# Mutations at an antibody interface with a nuclear transport factor 2 family protein

The antibody Fv examined here covers a helix, neighbouring strands and connecting loops on a nuclear transport factor 2 family protein from Actinomycetota. This surface mixes aromatic side chains, alanines and glutamates. All structures and outcomes described are computed rather than measured.

Target sequence: MSHKELIDRHRAAILAGDYDALMATYAEDAAIVSAMANAVGHEAIRGWYEYTPEGTFNGFQEVQSAEHDNVYALIWKTDSMPFSTDTFVVENGKIVRQTVAISTFS

Starting design: VH: EVQLQQSGPELVKPGASVKISCKASGYGVTNINYNWVKQSPEKSLEWIGEMKSKTLRATYNQNFKAKATLTVDQSSSTAYMQLKSLTSEDSAVYYCARLTVPDPFTSPGMLDVWGTGTTVTVSS VL: DIQMTQSPASLSASVGATVTITCRTSENIRGSLAWYQQRQGKSPQLLVYAASNLADGVPSRFSGSGSGTQYSLKINSLQSEDVARYYCQHFYFGKITFGGGTQLEIK

The predicted pose of the binder on its target:
Amino acid sequence: MSHKELIDRHRAAILAGDYDALMATYAEDAAIVSAMANAVGHEAIRGWYEYTPEGTFNGFQEVQSAEHDNVYALIWKTDSMPFSTDTFVVENGKIVRQTVAISTFS
Amino acid sequence: EVQLQQSGPELVKPGASVKISCKASGYGVTNINYNWVKQSPEKSLEWIGEMKSKTLRATYNQNFKAKATLTVDQSSSTAYMQLKSLTSEDSAVYYCARLTVPDPFTSPGMLDVWGTGTTVTVSS
Amino acid sequence: DIQMTQSPASLSASVGATVTITCRTSENIRGSLAWYQQRQGKSPQLLVYAASNLADGVPSRFSGSGSGTQYSLKINSLQSEDVARYYCQHFYFGKITFGGGTQLEIK
């Protein structure tokens, strides 16, 4: 499975609210790192997405992506977030590390 | 405004089980994240676990995984905590509380509504 | 797990004084901290969330501050009704940790 296929599955799971499918894309010891918090392990990462308000991802569009070796970068936007980024580190077909930065209007 | 009403005090024997209720009333009670907290006689607070009523998913503090079982009746907006194999160390006041996470990207969660508390006394 | 150290454990001050309660954490918690007040015989009540935001209905003499590993709750113009036990609390995606508490009394 290519890195693009993995990240496409990850996105599709988020947009569908399918948290079991979402967690299947993460390694057991994966971590999300952001300015506001780190989410380490499956329970915390699931919480990161489960606590996200409904409608947060309305109007989701991929703006750009790039890949080098095992690193996949994604630039995206939604109706409420005009510029946001994820970077994924992939090992053995799973996300092991992810960074998230979002922007909001105002 | 949400209110959380808990069941009354319990006096129980060692080795028994007890089930505490937490009924939500008011506006917006259908998707509450119920959290349970133990307050010891020494007034320390320990988080026991969370029941997300929307998804029926419970998460537990590892120290309480063998002790507590969290459930919810969505139709009555009532959460329950069962405590089993009671010992004197389980004598405490138990609270339910609503966790609100306004925005996980910018605002961390908070226990903004607390229940009335339920005193459990385990006899010697 | 995050260790939460609250100080002082107890505190006595006169009406009208300014008091400060601190909460130190073993790791940078990036402002994911709340403060609660528990009056004798009552349930805890939220005072401050996200380190510095006052909850609705809380008097403006209360304020929260801090970042990183050190956080404070400040009470200006202490009133007799502020006699209570105060707790800090950290939230981490389905895990909650409390500080040991601070008992505030009027002298």

Binder residues carry the prefix H: (heavy chain) or L: (light chain), while target residues have none. Numbering is sequential along each chain and follows no antibody scheme. Each candidate is made from, and compared with, the best design so far, called the parent sequence.

## 1. H:Thr59Asp

H:Thr59, in CDR-H2, grazes Glu43. The binder with H:Thr59Asp is predicted to bind about as avidly as the parent sequence, which is retained. The aspartate lies near the like-charged target Glu50, and L:Arg30 leaves Ala37, apparently at little cost.

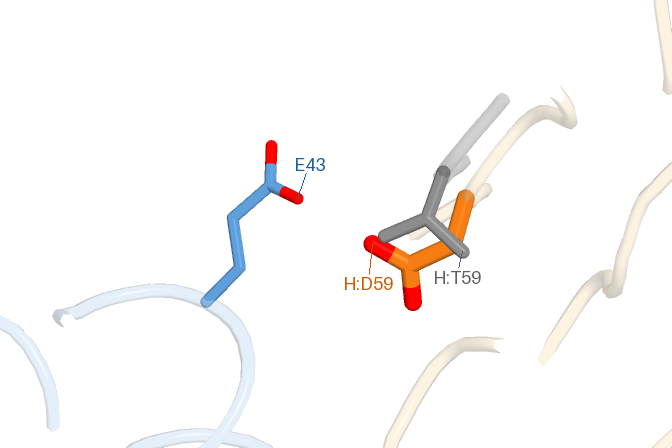
H:Thr59Asp beside Glu43, with the old side chain gray, the new one orange and the target blue. Dashes in these pictures mark polar contacts in a single prediction; some don't hold up in repeat predictions, and the text doesn't count them.

## 2. H:Pro102Val

H:Pro102, in CDR-H3, lightly touches Pro53. Relative to the parent sequence, H:Pro102Val makes a better predicted binder and is carried forward. Valine finds no lasting contact, but H:Lys52 gains a hydrogen bond to Tyr51 while L:Arg30 leaves Met36. The benefit may be indirect, through loop geometry.

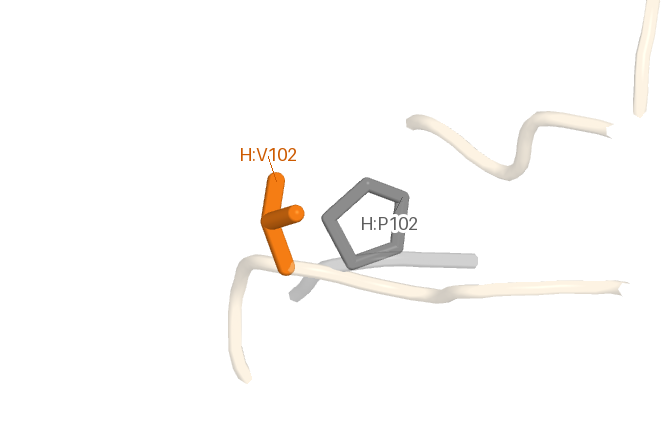
H:Pro102Val, with no target residue near enough to draw.

## 3. L:Tyr92Phe and L:Phe93Ile

In CDR-L3, L:Tyr92 hydrogen-bonds to the backbone of Asn38 and Val40 and rests on Ala44, while L:Phe93 covers Ala37, Ala39, Ala44, Gly47 and Trp48. If tested together, L:Tyr92Phe and L:Phe93Ile are expected to come out far behind the parent sequence.

Lacking the hydroxyl, L:Phe92 merely brushes Asn38. L:Ile93 meets Gly47, Trp48 and Tyr51 but abandons the alanines. Either loss could matter, and heavy-chain contacts also rearrange.

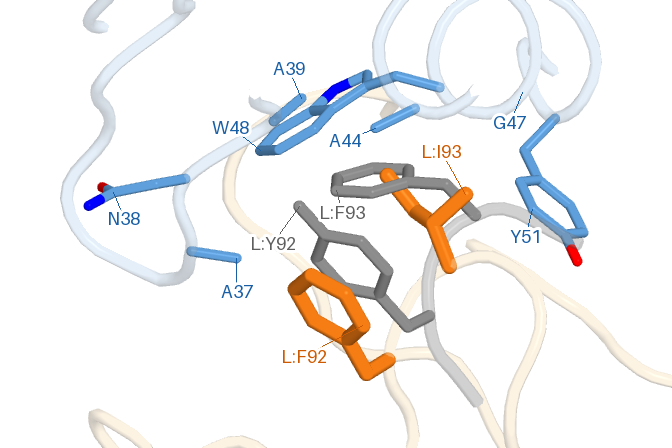
L:Tyr92Phe and L:Phe93Ile among Asn38, Ala39, Ala44 and Trp48.

## 4. L:Phe93Leu

L:Phe93Leu alone replaces the ring lying across the alanines, Gly47 and Trp48. By the model's reckoning, this candidate is a much weaker binder than the parent sequence. Leucine misses Ala37 and Trp48, and the hydrogen bonds from L:Arg30 to Ser34 and from L:Tyr92 to Val40 disappear. Hydrophobicity without a broad, flat ring seems insufficient.

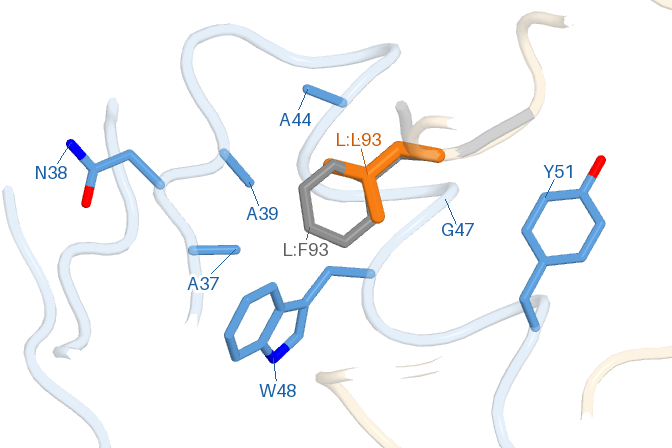
L:Phe93Leu with Ala37, Ala39, Ala44, Gly47 and Trp48.

## 5. H:Phe105Leu

H:Phe105, in CDR-H3, sits against Trp48, Tyr49, Phe57 and Ile102. H:Phe105Leu tends to worsen predicted binding. Leucine retains only Trp48 and Ile102, suggesting that it underfills an aromatic pocket, and H:Arg57 loses its salt bridge with Glu43.

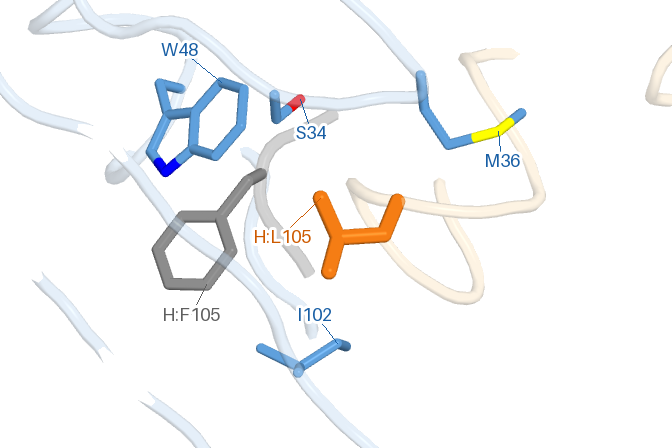
H:Phe105Leu near Met36, Trp48 and Ile102, with the old binder superposed on the new pose.

## 6. H:Thr106Ser and L:Gly94Lys

H:Thr106, in CDR-H3, has no stable target partner, and L:Gly94, in CDR-L3, skims Tyr51. With H:Thr106Ser and L:Gly94Lys, the binder is expected to bind far less avidly than the parent sequence. Serine reaches Met36, and lysine lies against Glu43, whose salt bridge with H:Arg57 breaks. Lysine may displace the arginine, although neither mutation is isolated.

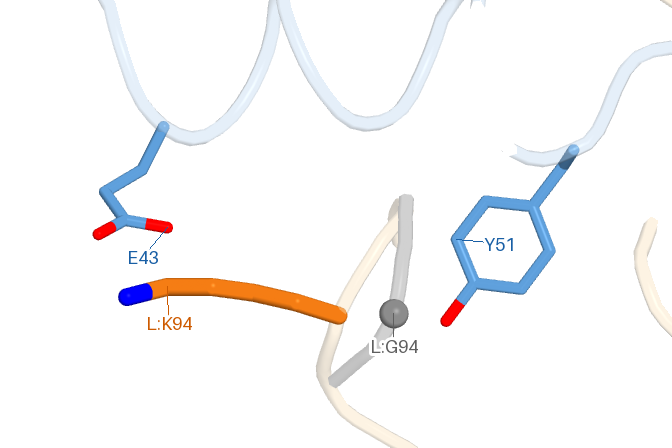
L:Gly94Lys beside Glu43 and Tyr51.

## 7. H:Asp103Glu

H:Asp103, in CDR-H3, makes no persistent target contact. Relative to the parent sequence, H:Asp103Glu yields a better modelled binder and is kept. Glutamate only grazes Pro53, but H:Phe105 now reaches Met36, so the longer side chain may help by changing how the loop sits.

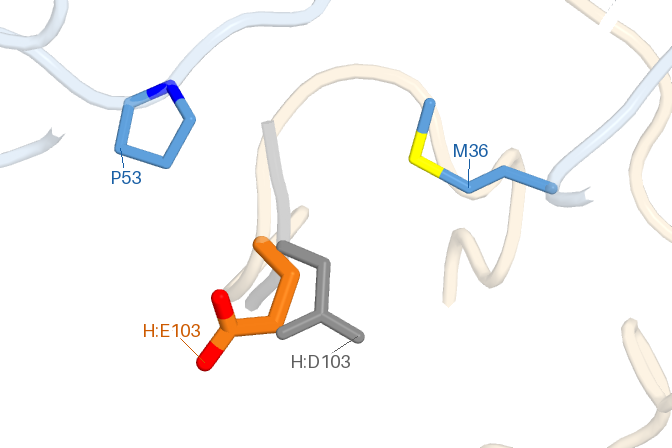
H:Asp103Glu near Met36 and Pro53.

## 8. H:Asn31Arg and H:Pro104Gly

H:Asn31, in CDR-H1, lacks a consistent contact, whereas H:Pro104, in CDR-H3, rests on Thr52, Pro53 and Thr56. If H:Asn31Arg and H:Pro104Gly are tested, the pair is predicted to fall behind the parent sequence. Arginine forms a salt bridge with Glu54, but glycine only skims Pro53, and H:Phe105 leaves Met36. Losing proline's packing and rigidity plausibly outweighs the new charge pair.

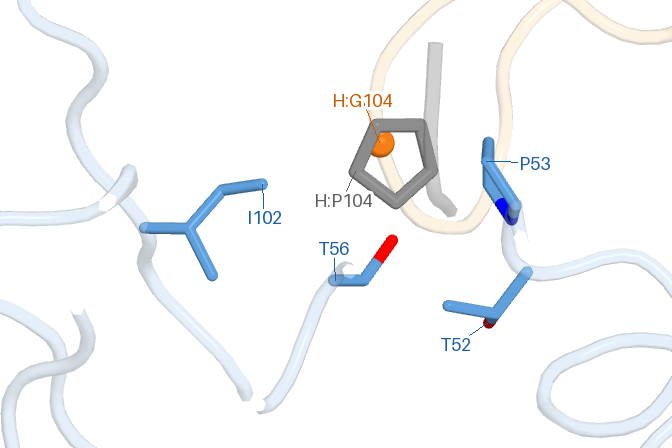
H:Pro104Gly with Thr52, Pro53, Thr56 and Ile102.

## 9. H:Glu50Phe and L:Gly94Val

H:Glu50, in CDR-H2, lies against Tyr51 and hydrogen-bonds to it, while L:Gly94 brushes the same tyrosine. By the model's reckoning, the candidate with H:Glu50Phe and L:Gly94Val binds much more weakly than the parent sequence.

Both new side chains meet Tyr51, and valine also meets Glu43. Tyr51, however, loses its hydrogen bonds to H:Glu50 and H:Lys52. Stranding its hydroxyl may cost more than polar contacts gained elsewhere repay, though valine could also contribute.

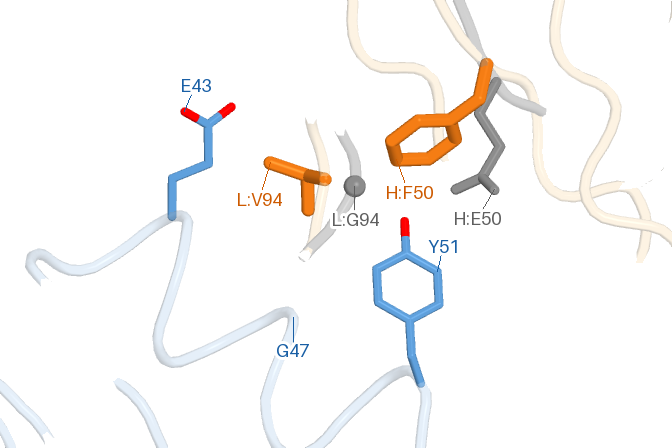
H:Glu50Phe and L:Gly94Val around Glu43, Gly47 and Tyr51.

## 10. H:Phe105Asn

H:Phe105 now contacts Met36, Trp48, Thr52, Phe57, Met81 and Ile102. Consider H:Phe105Asn, which tends to worsen computed binding. Asparagine keeps only Trp48 and Ile102, and H:Pro104 shifts from Thr52 and Pro53 to Ile102. Like leucine, this smaller side chain probably leaves the pocket underfilled.

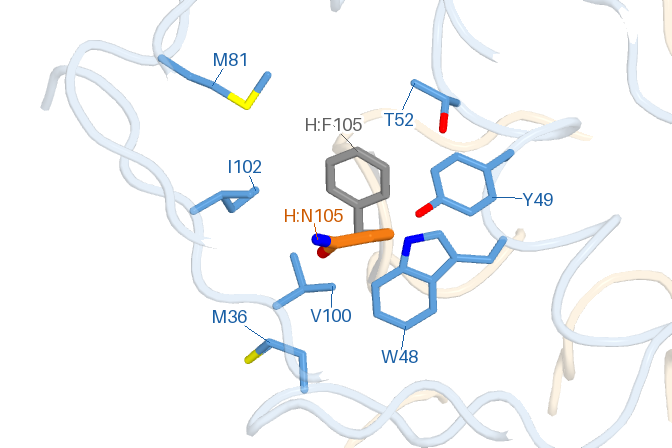
H:Phe105Asn among Met36, Trp48, Tyr49, Met81 and Ile102.

## 11. H:Thr106Val and L:Tyr92Asp

H:Thr106 grazes Met36, while L:Tyr92 bonds to the backbone of Asn38 and Val40 and leans on Asn38 and Ala44. The binder with H:Thr106Val and L:Tyr92Asp is predicted to bind less avidly than the parent sequence. Valine settles against Met36 as H:Phe105 leaves it, aspartate holds no contact, and L:Phe93 loses Ala39. The missing backbone bonds are a plausible cause, although the pairing prevents attribution.

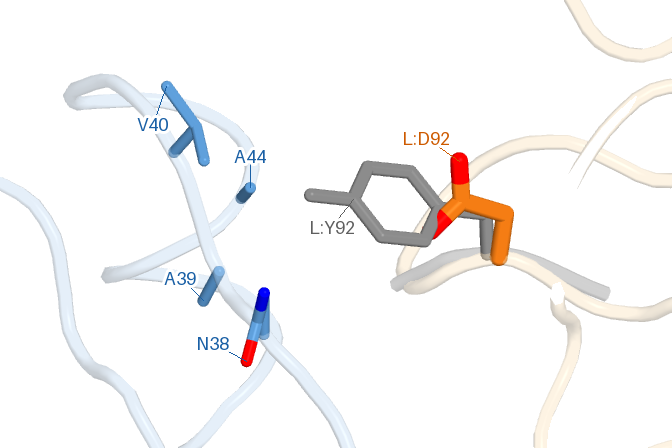
L:Tyr92Asp with Asn38, Ala39, Val40 and Ala44.

## 12. H:Glu103Gln and L:Phe93Tyr

H:Glu103 brushes Pro53, and L:Phe93 spans the alanine patch, Gly47 and Trp48. Relative to the parent sequence, H:Glu103Gln with L:Phe93Tyr makes a poorer predicted binder. Glutamine still brushes Pro53, while tyrosine trades Ala37 for Tyr51. Either the removed charge or the added hydroxyl could be responsible.

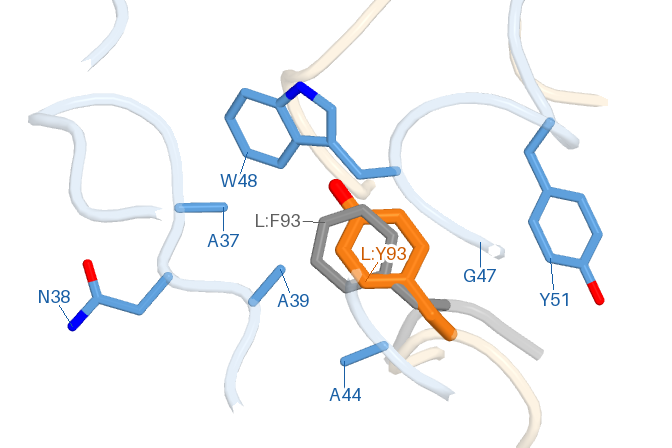
L:Phe93Tyr near Ala37, Ala44, Trp48 and Tyr51.

## 13. L:Gly94Ile

L:Gly94 makes only glancing contact with Tyr51. If L:Gly94Ile is tested, it is expected to come out behind the parent sequence. Isoleucine presses against Glu43, and H:Phe105 exchanges Met36 for Tyr49. The position may lack room for a side chain or need glycine's backbone freedom.

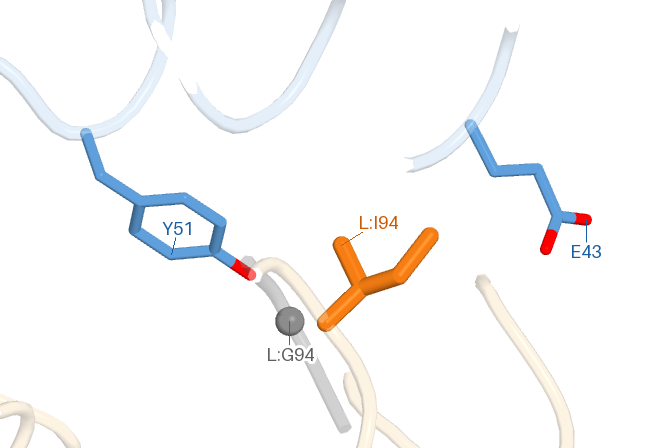
L:Gly94Ile beside Glu43 and Tyr51.

## 14. H:Leu56Gly

H:Leu56, in CDR-H2, has no regular contact with the target. By the model's reckoning, H:Leu56Gly gives about as good a binder as the parent sequence, which stays unchanged. Glycine is equally uninvolved, suggesting that this side chain contributes little to the interface.

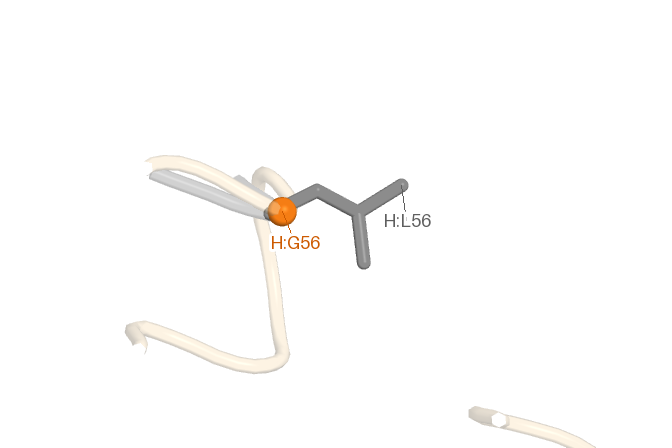
H:Leu56Gly, with no target residue close enough to show.

## 15. L:Phe93Tyr

L:Phe93 lies over Ala37, Ala39, Ala44, Gly47 and Trp48. On its own, L:Phe93Tyr tends to worsen modelled binding. Tyrosine again loses Ala37 while keeping the rest. The hydroxyl thus carries a predicted penalty even without H:Glu103Gln, perhaps because this snug, nonpolar patch accommodates it poorly.

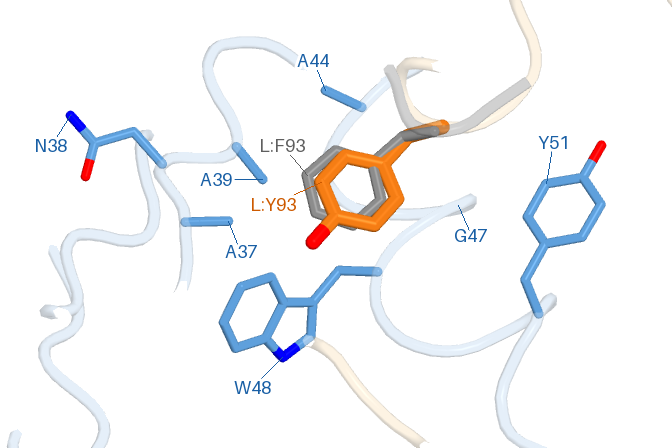
L:Phe93Tyr with Ala37, Ala39, Ala44, Gly47 and Trp48.

## 16. L:Gly94Met

L:Gly94Met puts a flexible side chain where glycine skims Tyr51. This candidate is expected to bind less avidly than the parent sequence. Methionine contacts Glu43 and Tyr51, H:Lys54 gains a salt bridge with Glu54, and H:Phe105 reaches Tyr49. These gains do not explain the result, which again suggests crowding or backbone strain.

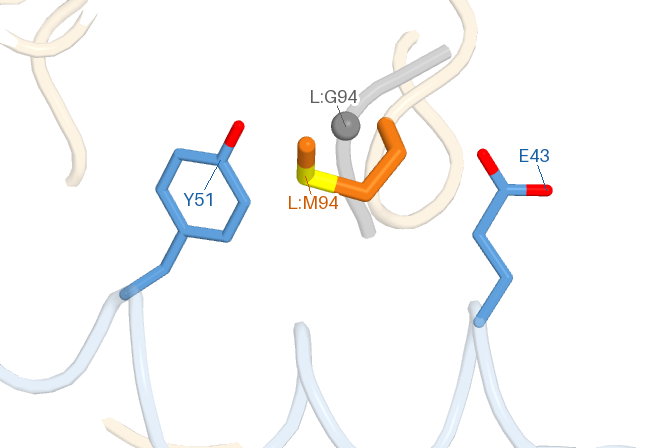
L:Gly94Met near Glu43 and Tyr51.

## 17. L:Phe93Val

L:Phe93Val shortens the side chain covering the alanines, Gly47 and Trp48. Relative to the parent sequence, it makes a far poorer predicted binder. Valine reaches only Ala44 and Gly47, and CDR-H3 loses contacts with Met36 and Thr52 while gaining Tyr49. The phenyl ring may therefore help seat both chains.

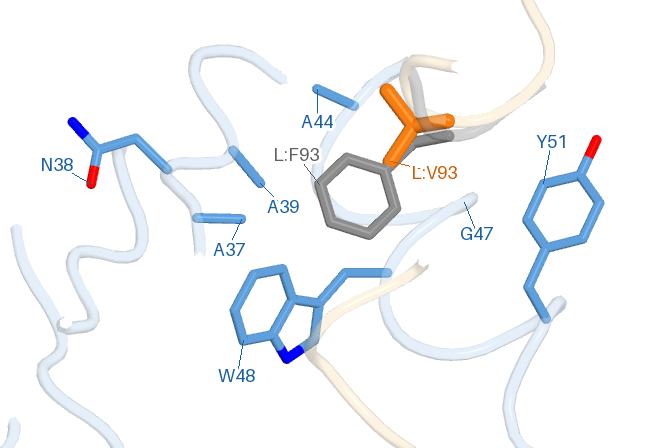
L:Phe93Val among Ala37, Ala39, Ala44, Gly47 and Trp48.

## 18. H:Val102Pro and H:Pro108Asn

In CDR-H3, H:Val102 grazes Pro53 and H:Pro108 has no lasting target contact. If the reversion H:Val102Pro is tested with H:Pro108Asn, it is predicted to come out ahead of the parent sequence, and both are kept.

The mutated positions gain no contacts, but H:Asn31 now hydrogen-bonds to Glu54, and H:Phe105 adds Tyr49 and Trp76. Relocating a proline may reshape the loop favorably, though neither mutation can be credited alone.

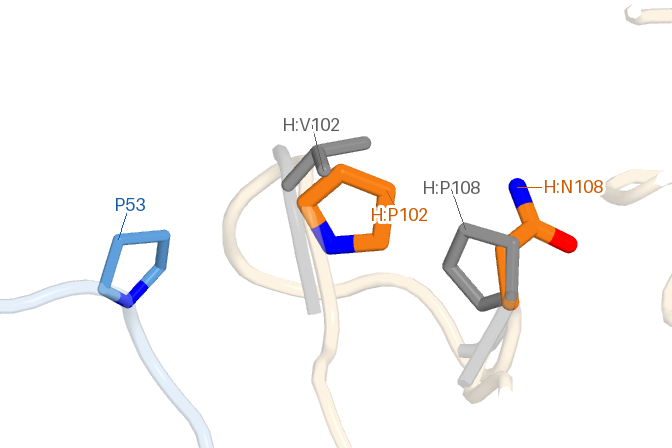
H:Val102Pro and H:Pro108Asn, shown with Pro53.

## The final design and the target's preferences

Candidate 18 is the best overall. It differs from the start only by H:Asp103Glu and H:Pro108Asn, yet is predicted to bind far better, with a confidently modelled interface.

Final sequence: VH: EVQLQQSGPELVKPGASVKISCKASGYGVTNINYNWVKQSPEKSLEWIGEMKSKTLRATYNQNFKAKATLTVDQSSSTAYMQLKSLTSEDSAVYYCARLTVPEPFTSNGMLDVWGTGTTVTVSS VL: DIQMTQSPASLSASVGATVTITCRTSENIRGSLAWYQQRQGKSPQLLVYAASNLADGVPSRFSGSGSGTQYSLKINSLQSEDVARYYCQHFYFGKITFGGGTQLEIK

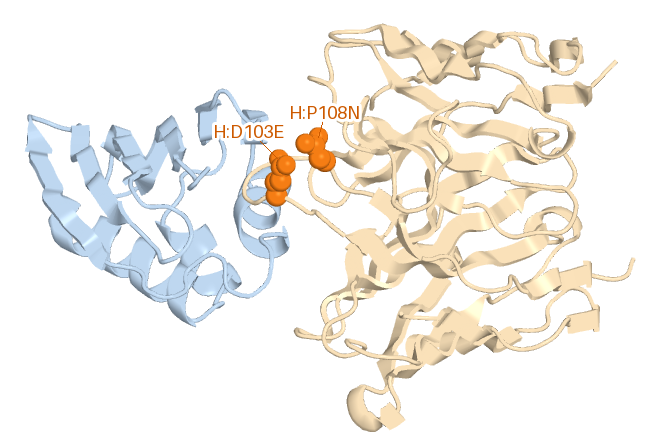
The final complex, with the target pale blue, the binder pale orange and the side chains of H:Asp103Glu and H:Pro108Asn as orange spheres.

The predictions favor phenylalanine at two anchors: L:Phe93 on the alanine patch beside Gly47 and Trp48, and H:Phe105 in the pocket lined by Trp48, Phe57 and Ile102. Less directly, paired mutations support keeping L:Tyr92 for its bonds to the target backbone, H:Glu50 as a polar partner for Tyr51, and H:Pro104 against the loop around Pro53. In the final model, the basic residues H:Lys52, H:Lys54 and H:Arg57 complement the target's Glu43, Glu50 and Glu54.

Predicted gains come from CDR-H3 positions that scarcely touch the target, probably by adjusting how the loop presents its contact residues. The predictions argue against shrinking either phenylalanine, adding a hydroxyl to L:Phe93, or replacing L:Gly94 with a bulky residue, even one that adds contacts.